# Side-chain swaps in a minibinder against an SRPBCC domain-containing protein

Our target is an SRPBCC domain-containing protein from Caulobacteraceae.

Target sequence: MSPVNGPVALAATLALIAGAAHADGSKADLAAVRDTSSVEASGARVLQDTVIIHAPAAKVWKALTDQATYRAWVSPKSFIDFRVGGTVEVAFDPKGQPGDPGNLTQEITAYVPGRMIAFRNRSNPGVPGGAAYPKLAVVMELTPRPDGATEVSLTQAGYGPGADFDALYGFFKGHNPEYLADLKAFCEGR

Starting minibinder: MSASEKEILRLAKRLGLSRNPVLKQIIAEFAEKNPKKNEEFIAALKEIIAEVKADAGDDSDDEDAEVPPAGPYSRQRITEMVLYFIWKNQ

A model of the two together, with the target as the first chain:
């Protein structure tokens, strides 16, 4: 005798597996991202990329701050506590939960609605040079343009000397333009 | 380059990971220095490819075609999963 009769017919959730297509930046979207990096007087490197997104600042802002929207283009395992002192958290484990030690975690340190959001990095165990990750400051800035588009910059400041910072810088130099290209594609409805 | 290293790089290219040259180098170096983990890495990469294709409704058999991101598998997400595997296993 079977110990339990599961209502397996209700598991017809297979009919509900309509995966949403994630936005993915095209080669042209990636080419639209400009490297606007600089070096501080101290010698610390500032990694910055800048892109024009043909969407209103409010739409870009929602894509960066609203949990359901962020999940549509970044990861379904994204968790946003949108407040000063809150967090943006991403679980890399498909079964991951908020608070897991393997999660990417950034603290929201400041924001101006529709204009900027700043983060203090907390953890990202998977990145090369990961010991340096928490030492970076991150700012995203949105500048509305007269034509209705939005200029977006992603800034990572505080890259000091040494192999960990060099590895981290090299990784994000390649990664950050792809992040902005994906944001552009998503906000432009592609 | 060993057969397993070549296969790992081929699968990584299919997932678009070679677009970032630093990421490509990280994957190549891990595969070279951790040969005992390479079959597990190949299996993990194939599982990601299968999940992406399932979400896209893609039933093609082309073993060399790029697999575009789909469903919960943005290229950013795939990169994070691969770096997480590498981090756990080094």
């Amino acid at each position: 005798m079977s110990p339990v009769n599961g209502p397996v017919a209700l598991a017809a959730t297979l009919a509900l597996i309509a995966g949403a297509a994630h936005a993915d930046g095209s080669k042209a979207d990636l080419a639209a991202v400009r490297d606007t990096s600089s070096v501080e007087a101290s010698g610390a490197r500032v990694l910055q990329d800048t892109v024009i997104i043909h969407a209103p600042a409010a739409k870009v802002w929602k894509a960066l701050t609203d949990q359901a929207t962020y999940r549509a283009w970044v990861s379904p395992k994204s968790f946003i506590d949108f407040r000063v002192g809150g967090t943006v958290e991403v679980a890399f484990d498909p079964k991951g939960q908020p608070g897991d030690p393997g999660n990417l975690t950034q603290e929201i340190t400041a924001y101006v609605p529709g204009r900027m959001i700043a983060f203090r990095n907390r953890s990202n165990p998977g990145v090369p040079g990961g010991a340096a990750y928490p030492k970076l400051a991150v700012v995203m800035e949105l500048t509305p343009r007269p034509d209705g588009a939005t200029e977006v910059s992603l800034t990572q400041a505080g890259y000091g000397p040494g192999a960990d910072f060099d590895a981290l810088y090299g990784f994000f130099k390649g990664h950050n333009p792809e992040y902005l290209a994906d944001l552009k594609a998503f906000c432009e409805g592609r | 380059m060993s057969a397993s290293e070549k296969e790992i790089l081929r699968l990584a290219k299919r997932l678009g990971l070679s677009r970032n040259p630093v990421l490509k180098q990280i994957i190549a170096e891990f595969a070279e220095k951790n040969p005992k983990k390479n079959e597990e890495f190949i299996a993990a990469l194939k599982e990601i490819i299968a999940e992406v294709k399932a979400d896209a409704g893609d039933d093609s058999d082309d073993e060399d075609a790029e697999v575009p991101p789909a469903g919960p598998y943005s290229r950013q997400r795939i990169t994070e999963m691969v770096l997480y595997f590498i981090w756990k296993n080094q």

Every structure and outcome we discuss is a computer prediction, with no binding measurement behind it.

## Round 1: p.Arg77Ile

We begin in the binder's fourth helix, where Arg77 rests on target Phe92 and hydrogen-bonds to the target backbone at Ala91 and Phe92. With isoleucine here, predicted binding is reduced. The variant cannot be placed reliably, perhaps because isoleucine offers nothing to replace those bonds.

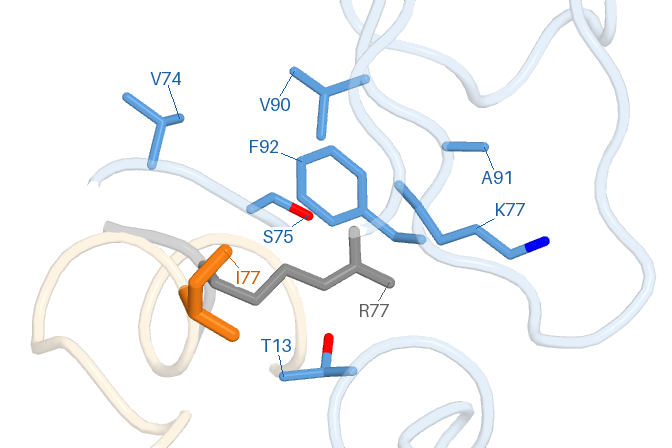
Binder p.Arg77Ile near target Ala91 and Phe92, with the old side chain gray, the new one orange and target residues blue. The close-ups each come from a single predicted structure, whose polar contacts are dashed; a bond that most other predictions lack is treated as absent in the text.

## Round 2: p.Arg77Met

What about methionine, longer and more flexible, in place of the same arginine on target Phe92? Again predicted binding is reduced, and the docking is uncertain. Length and flexibility alone apparently cannot stand in for arginine.

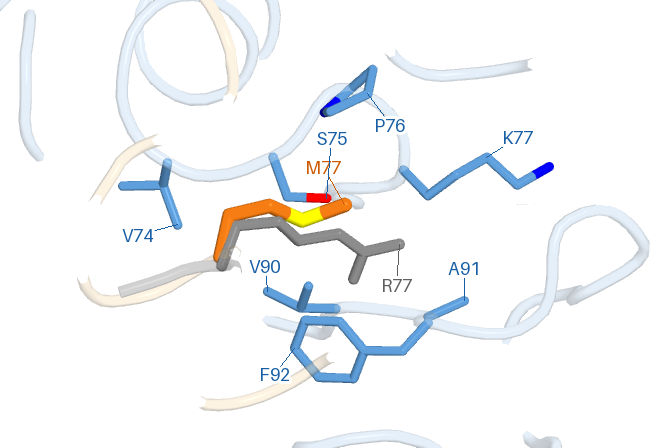
Binder p.Arg77Met near target Pro76, Ala91 and Phe92.

## Round 3: p.Asn20Thr

Binder Asn20, in a loop, hydrogen-bonds to the backbone of target Phe171 and touches target Gly174. Swapping it for threonine reduces predicted binding. No dependable complex emerges; threonine's hydroxyl may fall short of the backbone that the amide reaches.

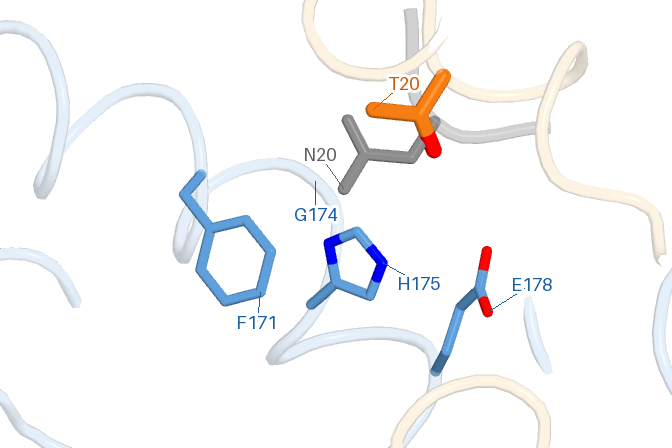
Binder p.Asn20Thr beside target Phe171 and Gly174.

## Round 4: p.Arg19Met/p.Leu83Phe/p.Tyr84Gln

The binder's loop residue Arg19 grazes target Leu30 and Glu178. On helix 4, Leu83 meets target Gly126 and Phe171, and Tyr84 meets target Phe92. When all three change, predicted binding is reduced. The placement is unreliable, and we cannot single out a responsible swap.

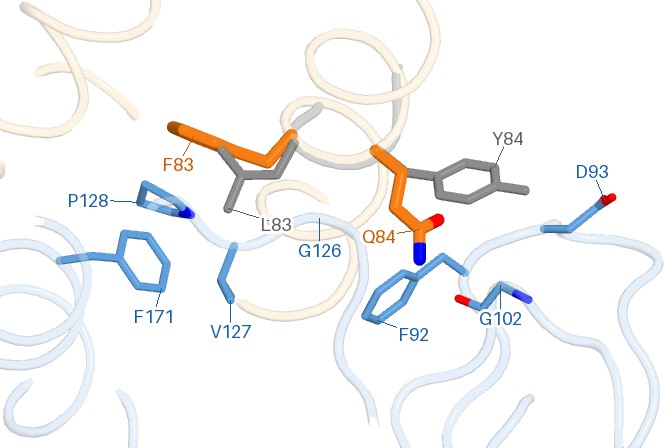
Binder p.Leu83Phe/p.Tyr84Gln, laid onto the earlier design's pose, near target Phe92, Gly126 and Phe171.

## Round 5: p.Val22Phe

On binder helix 2, Val22 nestles against target Gly170 and Phe171. Enlarge it to phenylalanine, and predicted binding is reduced. There is no trustworthy structure to inspect, but the ring may be too bulky so near the target's backbone.

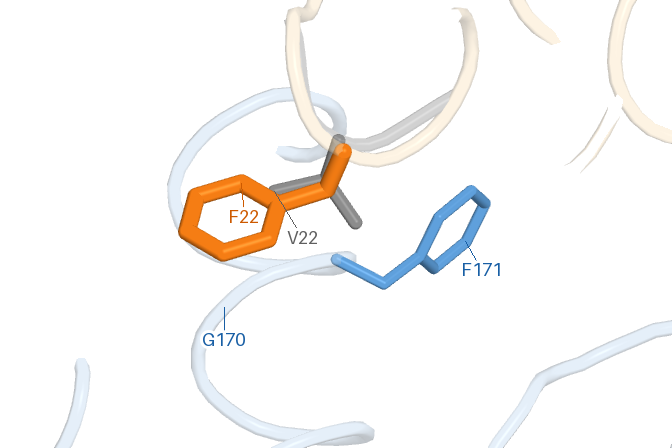
Binder p.Val22Phe facing target Gly170 and Phe171.

## Round 6: p.Arg19Ala/p.Tyr73Phe/p.Glu80Ile

In the binder's loops, Arg19 skims target Leu30 and Glu178, while Tyr73 has no consistent partner. Glu80, on helix 4, lies against target Phe92. Together, these swaps reduce predicted binding. The docking is unresolved and their effects are inseparable, so the starting design remains the running best.

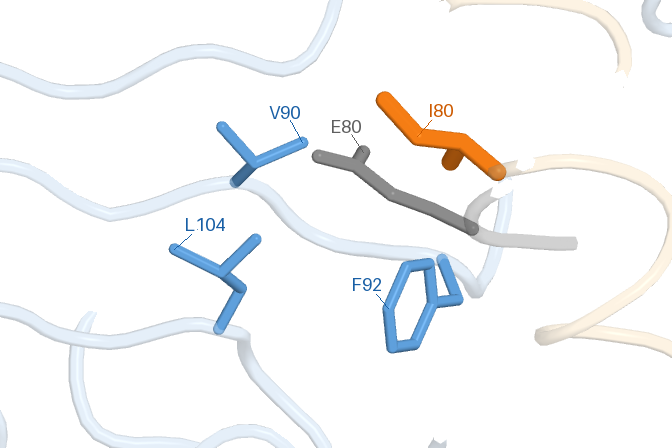
Binder p.Glu80Ile near target Val90, Phe92 and Leu104.

## Round 7: p.Arg75His/p.Arg77Tyr/p.Trp87Lys

These swaps all fall on binder helix 4. Arg75 forms a salt bridge with target Asp24, Arg77 holds target Ala91 and Phe92, and Trp87 covers target Pro125 and Gly126. Predicted binding is greatly improved, and we carry all three forward.

The binder shifts. Its His75 contacts target Glu178 and hydrogen-bonds to target Asp182; its Tyr77 lies across target Ser75, Pro76, Val90 and Phe92; its Lys87 just brushes target Asn124. Binder Pro72 also gains a backbone hydrogen bond with target Ser75. The new seating probably fits better, though no single swap can claim the credit.

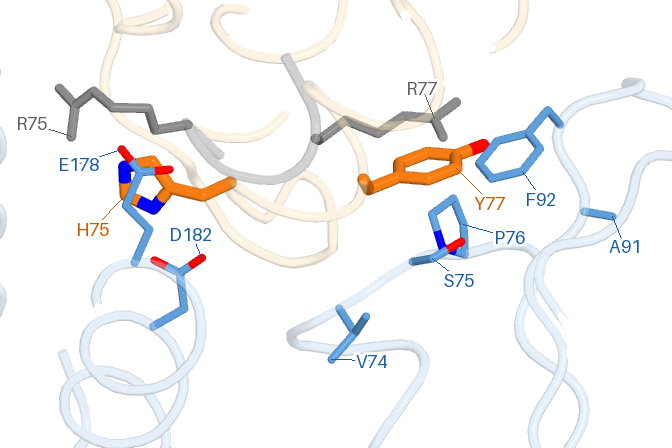
Binder p.Arg75His/p.Arg77Tyr among target Pro76, Phe92, Glu178 and Asp182.

## Round 8: p.Val22Gln

We return to binder Val22, still against target Gly170 and Phe171, and try glutamine. Predicted binding is sharply reduced. Glutamine keeps the same neighbors but, like phenylalanine, is larger than valine, suggesting that this spot suits a compact, nonpolar side chain.

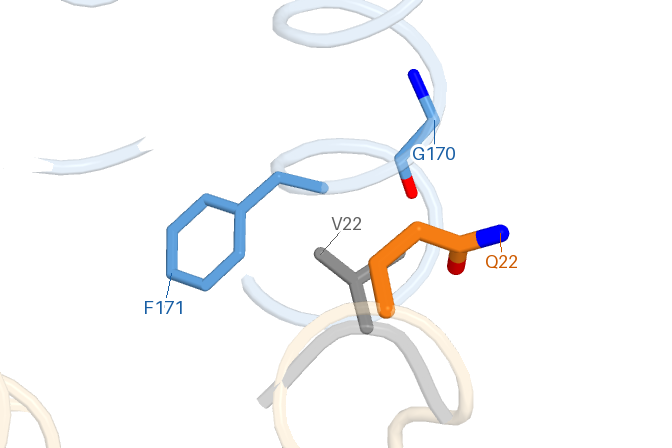
Binder p.Val22Gln facing target Gly170 and Phe171.

## Round 9: p.Pro72Val

The binder's loop residue Pro72 touches target Ser75 and Pro76, bonding backbone to backbone with the serine. Valine leaves predicted binding essentially unchanged, so we keep proline. The binder moves, setting Val72 against target Ala72. New contacts with target Val8 and Phe171 may offset those lost, including the ones to target Val74.

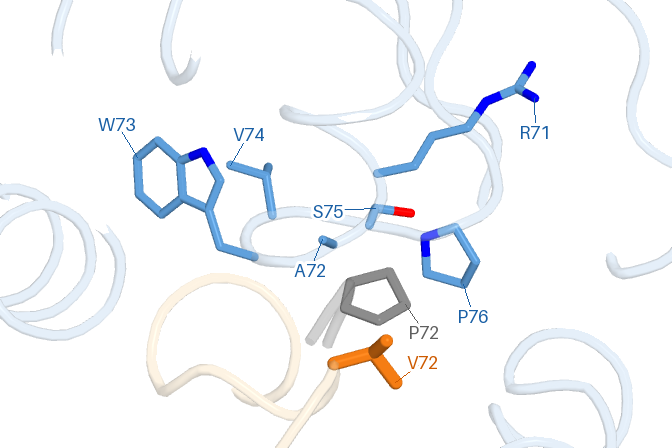
Binder p.Pro72Val near target Ala72, Ser75 and Pro76.

## Round 10: p.Met81Thr

Met81, on binder helix 4, scarcely reaches target Phe92. With threonine, predicted binding is improved, and the swap joins the running best. Threonine hardly touches that ring either, so the local contacts do not explain the gain. Elsewhere, binder Gln76 picks up target Val74, while binder Tyr77 leaves target Val90 and Phe92.

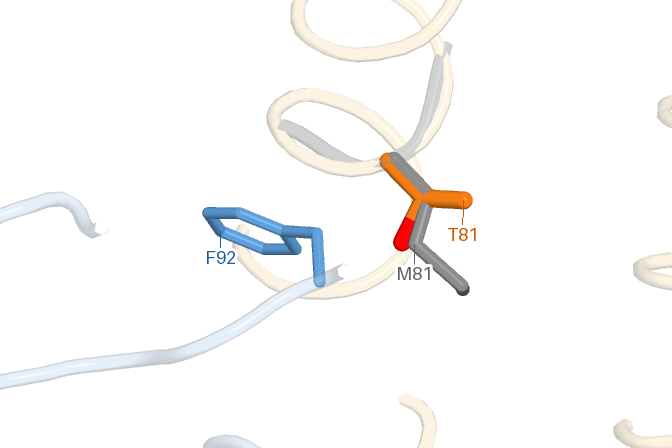
Binder p.Met81Thr near target Phe92.

## Round 11: p.Tyr84Lys

One turn along, binder Tyr84 leans on target Phe92 and Gly102. Lysine here reduces predicted binding. It does form a salt bridge with target Asp93, but a charge pair must compete with water, and this one is probably worth less than the ring's packing.

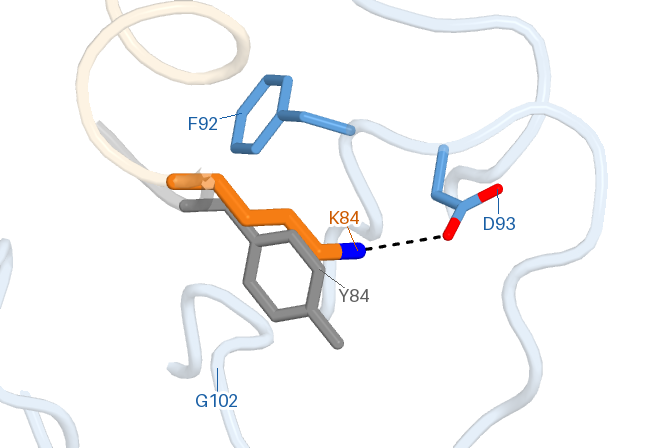
Binder p.Tyr84Lys beside target Phe92, Asp93 and Gly102.

## Round 12: p.Glu80Ala

Binder Glu80 now spans target Phe92 and Leu104. Trim it to alanine, and predicted binding is greatly reduced. Alanine reaches only the phenylalanine, and binder Pro72 loses its packing. Glutamate's length may be what matters: a charged residue also packs with its carbon chain.

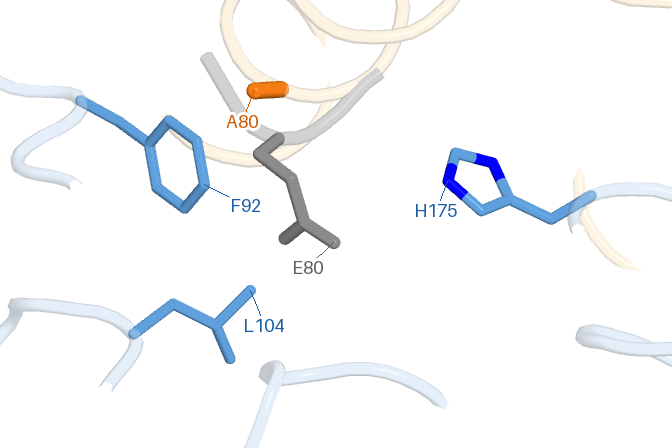
Binder p.Glu80Ala among target Phe92, Leu104 and His175.

## Round 13: p.Ile26Thr

On binder helix 2, Ile26 presses against target Val127 and Pro128. The smaller, more polar threonine improves predicted binding, and we keep it. It only skims target Pro128, but binder Leu83 and Lys87 both gain contact with target Gly126. Removing bulk may let this target loop settle against helix 4.

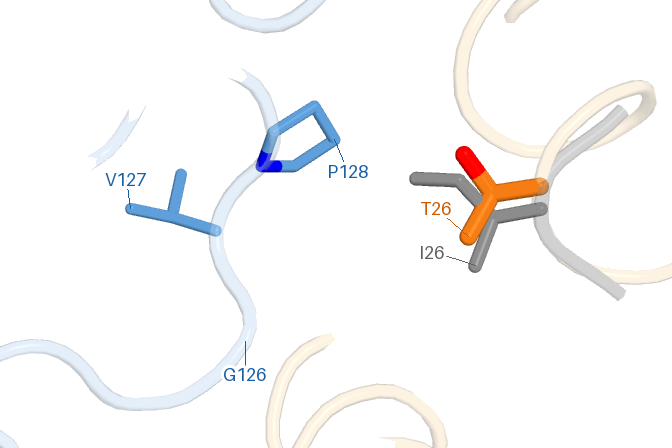
Binder p.Ile26Thr beside target Gly126, Val127 and Pro128.

## Round 14: p.Tyr77Trp

Binder Tyr77 sits on target Ser75 and Pro76. With tryptophan, predicted binding is about unchanged, and tyrosine stays. The larger ring contacts only the serine, so its extra surface seems to add nothing.

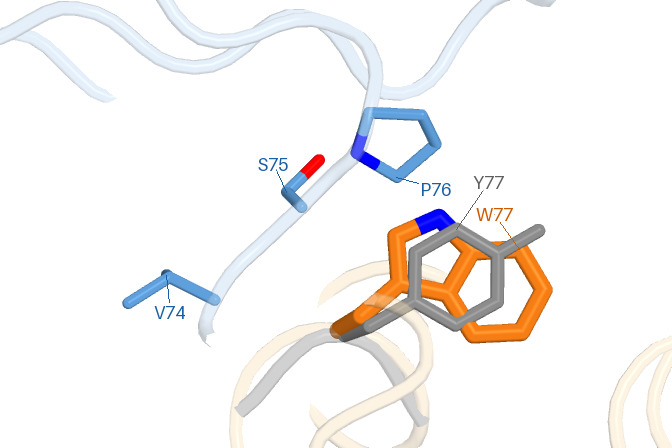
Binder p.Tyr77Trp near target Val74, Ser75 and Pro76.

## Round 15: p.Asn20Leu/p.His75Arg/p.Tyr84Pro

Binder Asn20 and His75 hydrogen-bond to target Phe171 and Asp182, respectively, while binder Tyr84 rests on target Phe92 and Gly102. Replacing all three reduces predicted binding severely, leaving no convincing complex. Leucine's side chain cannot hydrogen-bond, arginine may not fit histidine's site, and proline disrupts helices; any of these could contribute.

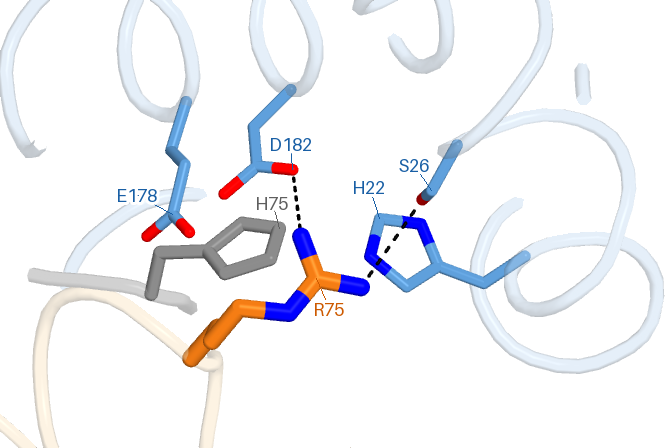
Binder p.His75Arg with target His22, Ser26, Glu178 and Asp182.

## Round 16: p.Pro68Leu/p.Gly71Trp/p.Leu83Met

In the binder loop before helix 4, Pro68 has no lasting contact and Gly71 brushes target Ala72 and Trp73. Binder Leu83 meets target Gly126, Pro128 and Phe171. With these swaps, predicted binding is strongly reduced.

Binder Leu68 finds target Ala23, and binder Trp71 contacts a patch including target Trp73 and Phe186. But binder Met83 touches only target Gly126 and Val127, and binder Glu80 loses target Leu104. Those losses may outweigh the additions, although we cannot separate the swaps.

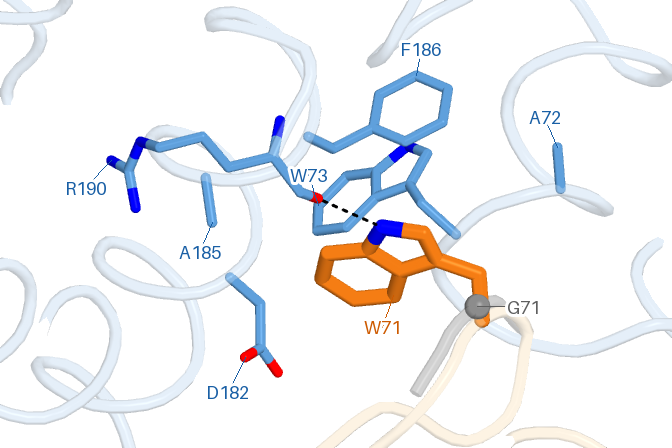
Binder p.Gly71Trp among target Trp73, Asp182, Phe186 and Arg190.

## Round 17: p.Pro72Lys/p.His75Asn/p.Thr81Ile

Binder Pro72 engages target Ala72, Ser75 and Pro76; binder His75 holds target Glu178 and Asp182; binder Thr81 grazes target Phe92. Predicted binding is greatly reduced by this combination.

The binder repositions, with its Lys72 on target Ile17 and its Ile81 skimming target Leu10 and Leu14, though its Asn75 still bonds to target Asp182. Losing contacts along target Val74 to Pro76 is a plausible cause.

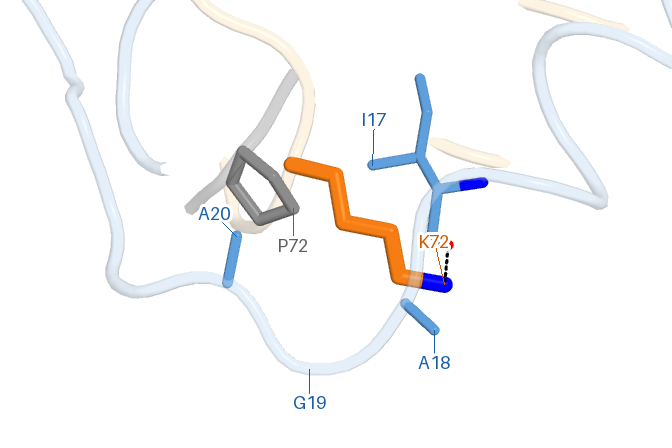
Binder p.Pro72Lys near target Ile17 to Ala20, with the old binder laid onto the new pose.

## Round 18: p.Ser74Leu

Just before helix 4, binder Ser74 touches target Val74 and hydrogen-bonds to its backbone. With leucine, predicted binding is sharply reduced. Leucine meets target Trp73 and Asp182 instead, and binder Pro72 and Tyr73 each lose packing. Serine's small size and hydroxyl probably help seat this loop.

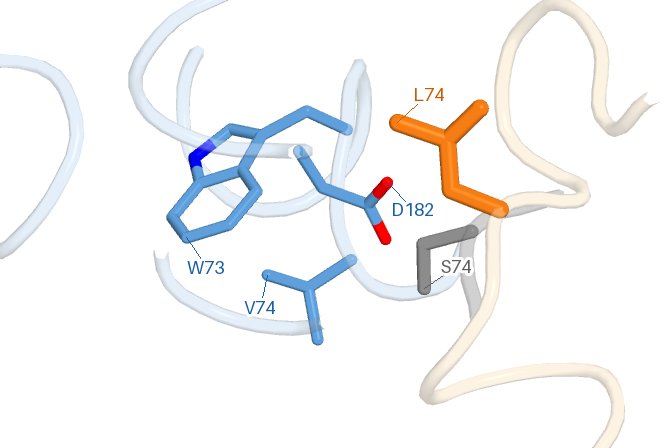
Binder p.Ser74Leu beside target Trp73, Val74 and Asp182.

## The resulting design: p.Ile26Thr/p.Arg75His/p.Arg77Tyr/p.Met81Thr/p.Trp87Lys

The running best from round 13 is our overall best, with a confidently modelled interface and predicted binding greatly improved over the start.

Final sequence: MSASEKEILRLAKRLGLSRNPVLKQTIAEFAEKNPKKNEEFIAALKEIIAEVKADAGDDSDDEDAEVPPAGPYSHQYITETVLYFIKKNQ

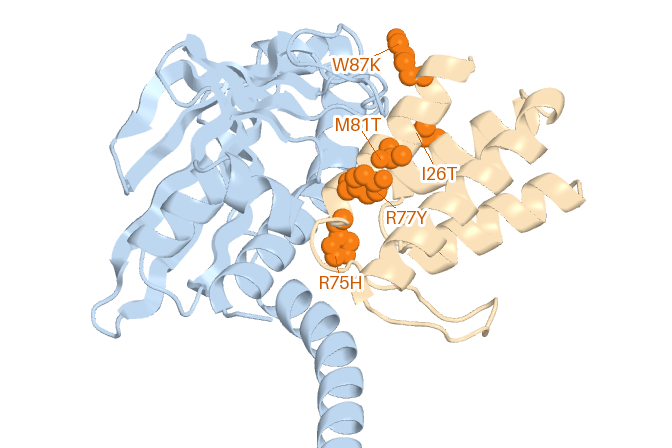
The final complex, with the target pale blue, the binder pale orange and side chains that differ from the start as orange spheres.

So what does this target want? The predictions favor an interface carried by binder helix 4. Its His75 hydrogen-bonds to target Asp182, while its Gln76, Thr79 and Leu83 cover the target helix bearing Phe171, His175 and Tyr179. They also favor an aromatic ring at binder position 77, and the reach of binder Glu80 and the ring of binder Tyr84 around target Phe92.

Outside that helix, the binder is predicted to do best with small hydrogen-bonding residues at 20 and 74, compact valine at 22 and the modest bulk of threonine at 26. Threonine is also favored at binder position 81, for unclear reasons.

The predictions argue against enlarging binder Val22, shortening Glu80, trading Tyr84 for a charge, or giving up backbone-directed hydrogen bonds for aliphatic side chains. Judge each new contact by what it displaces.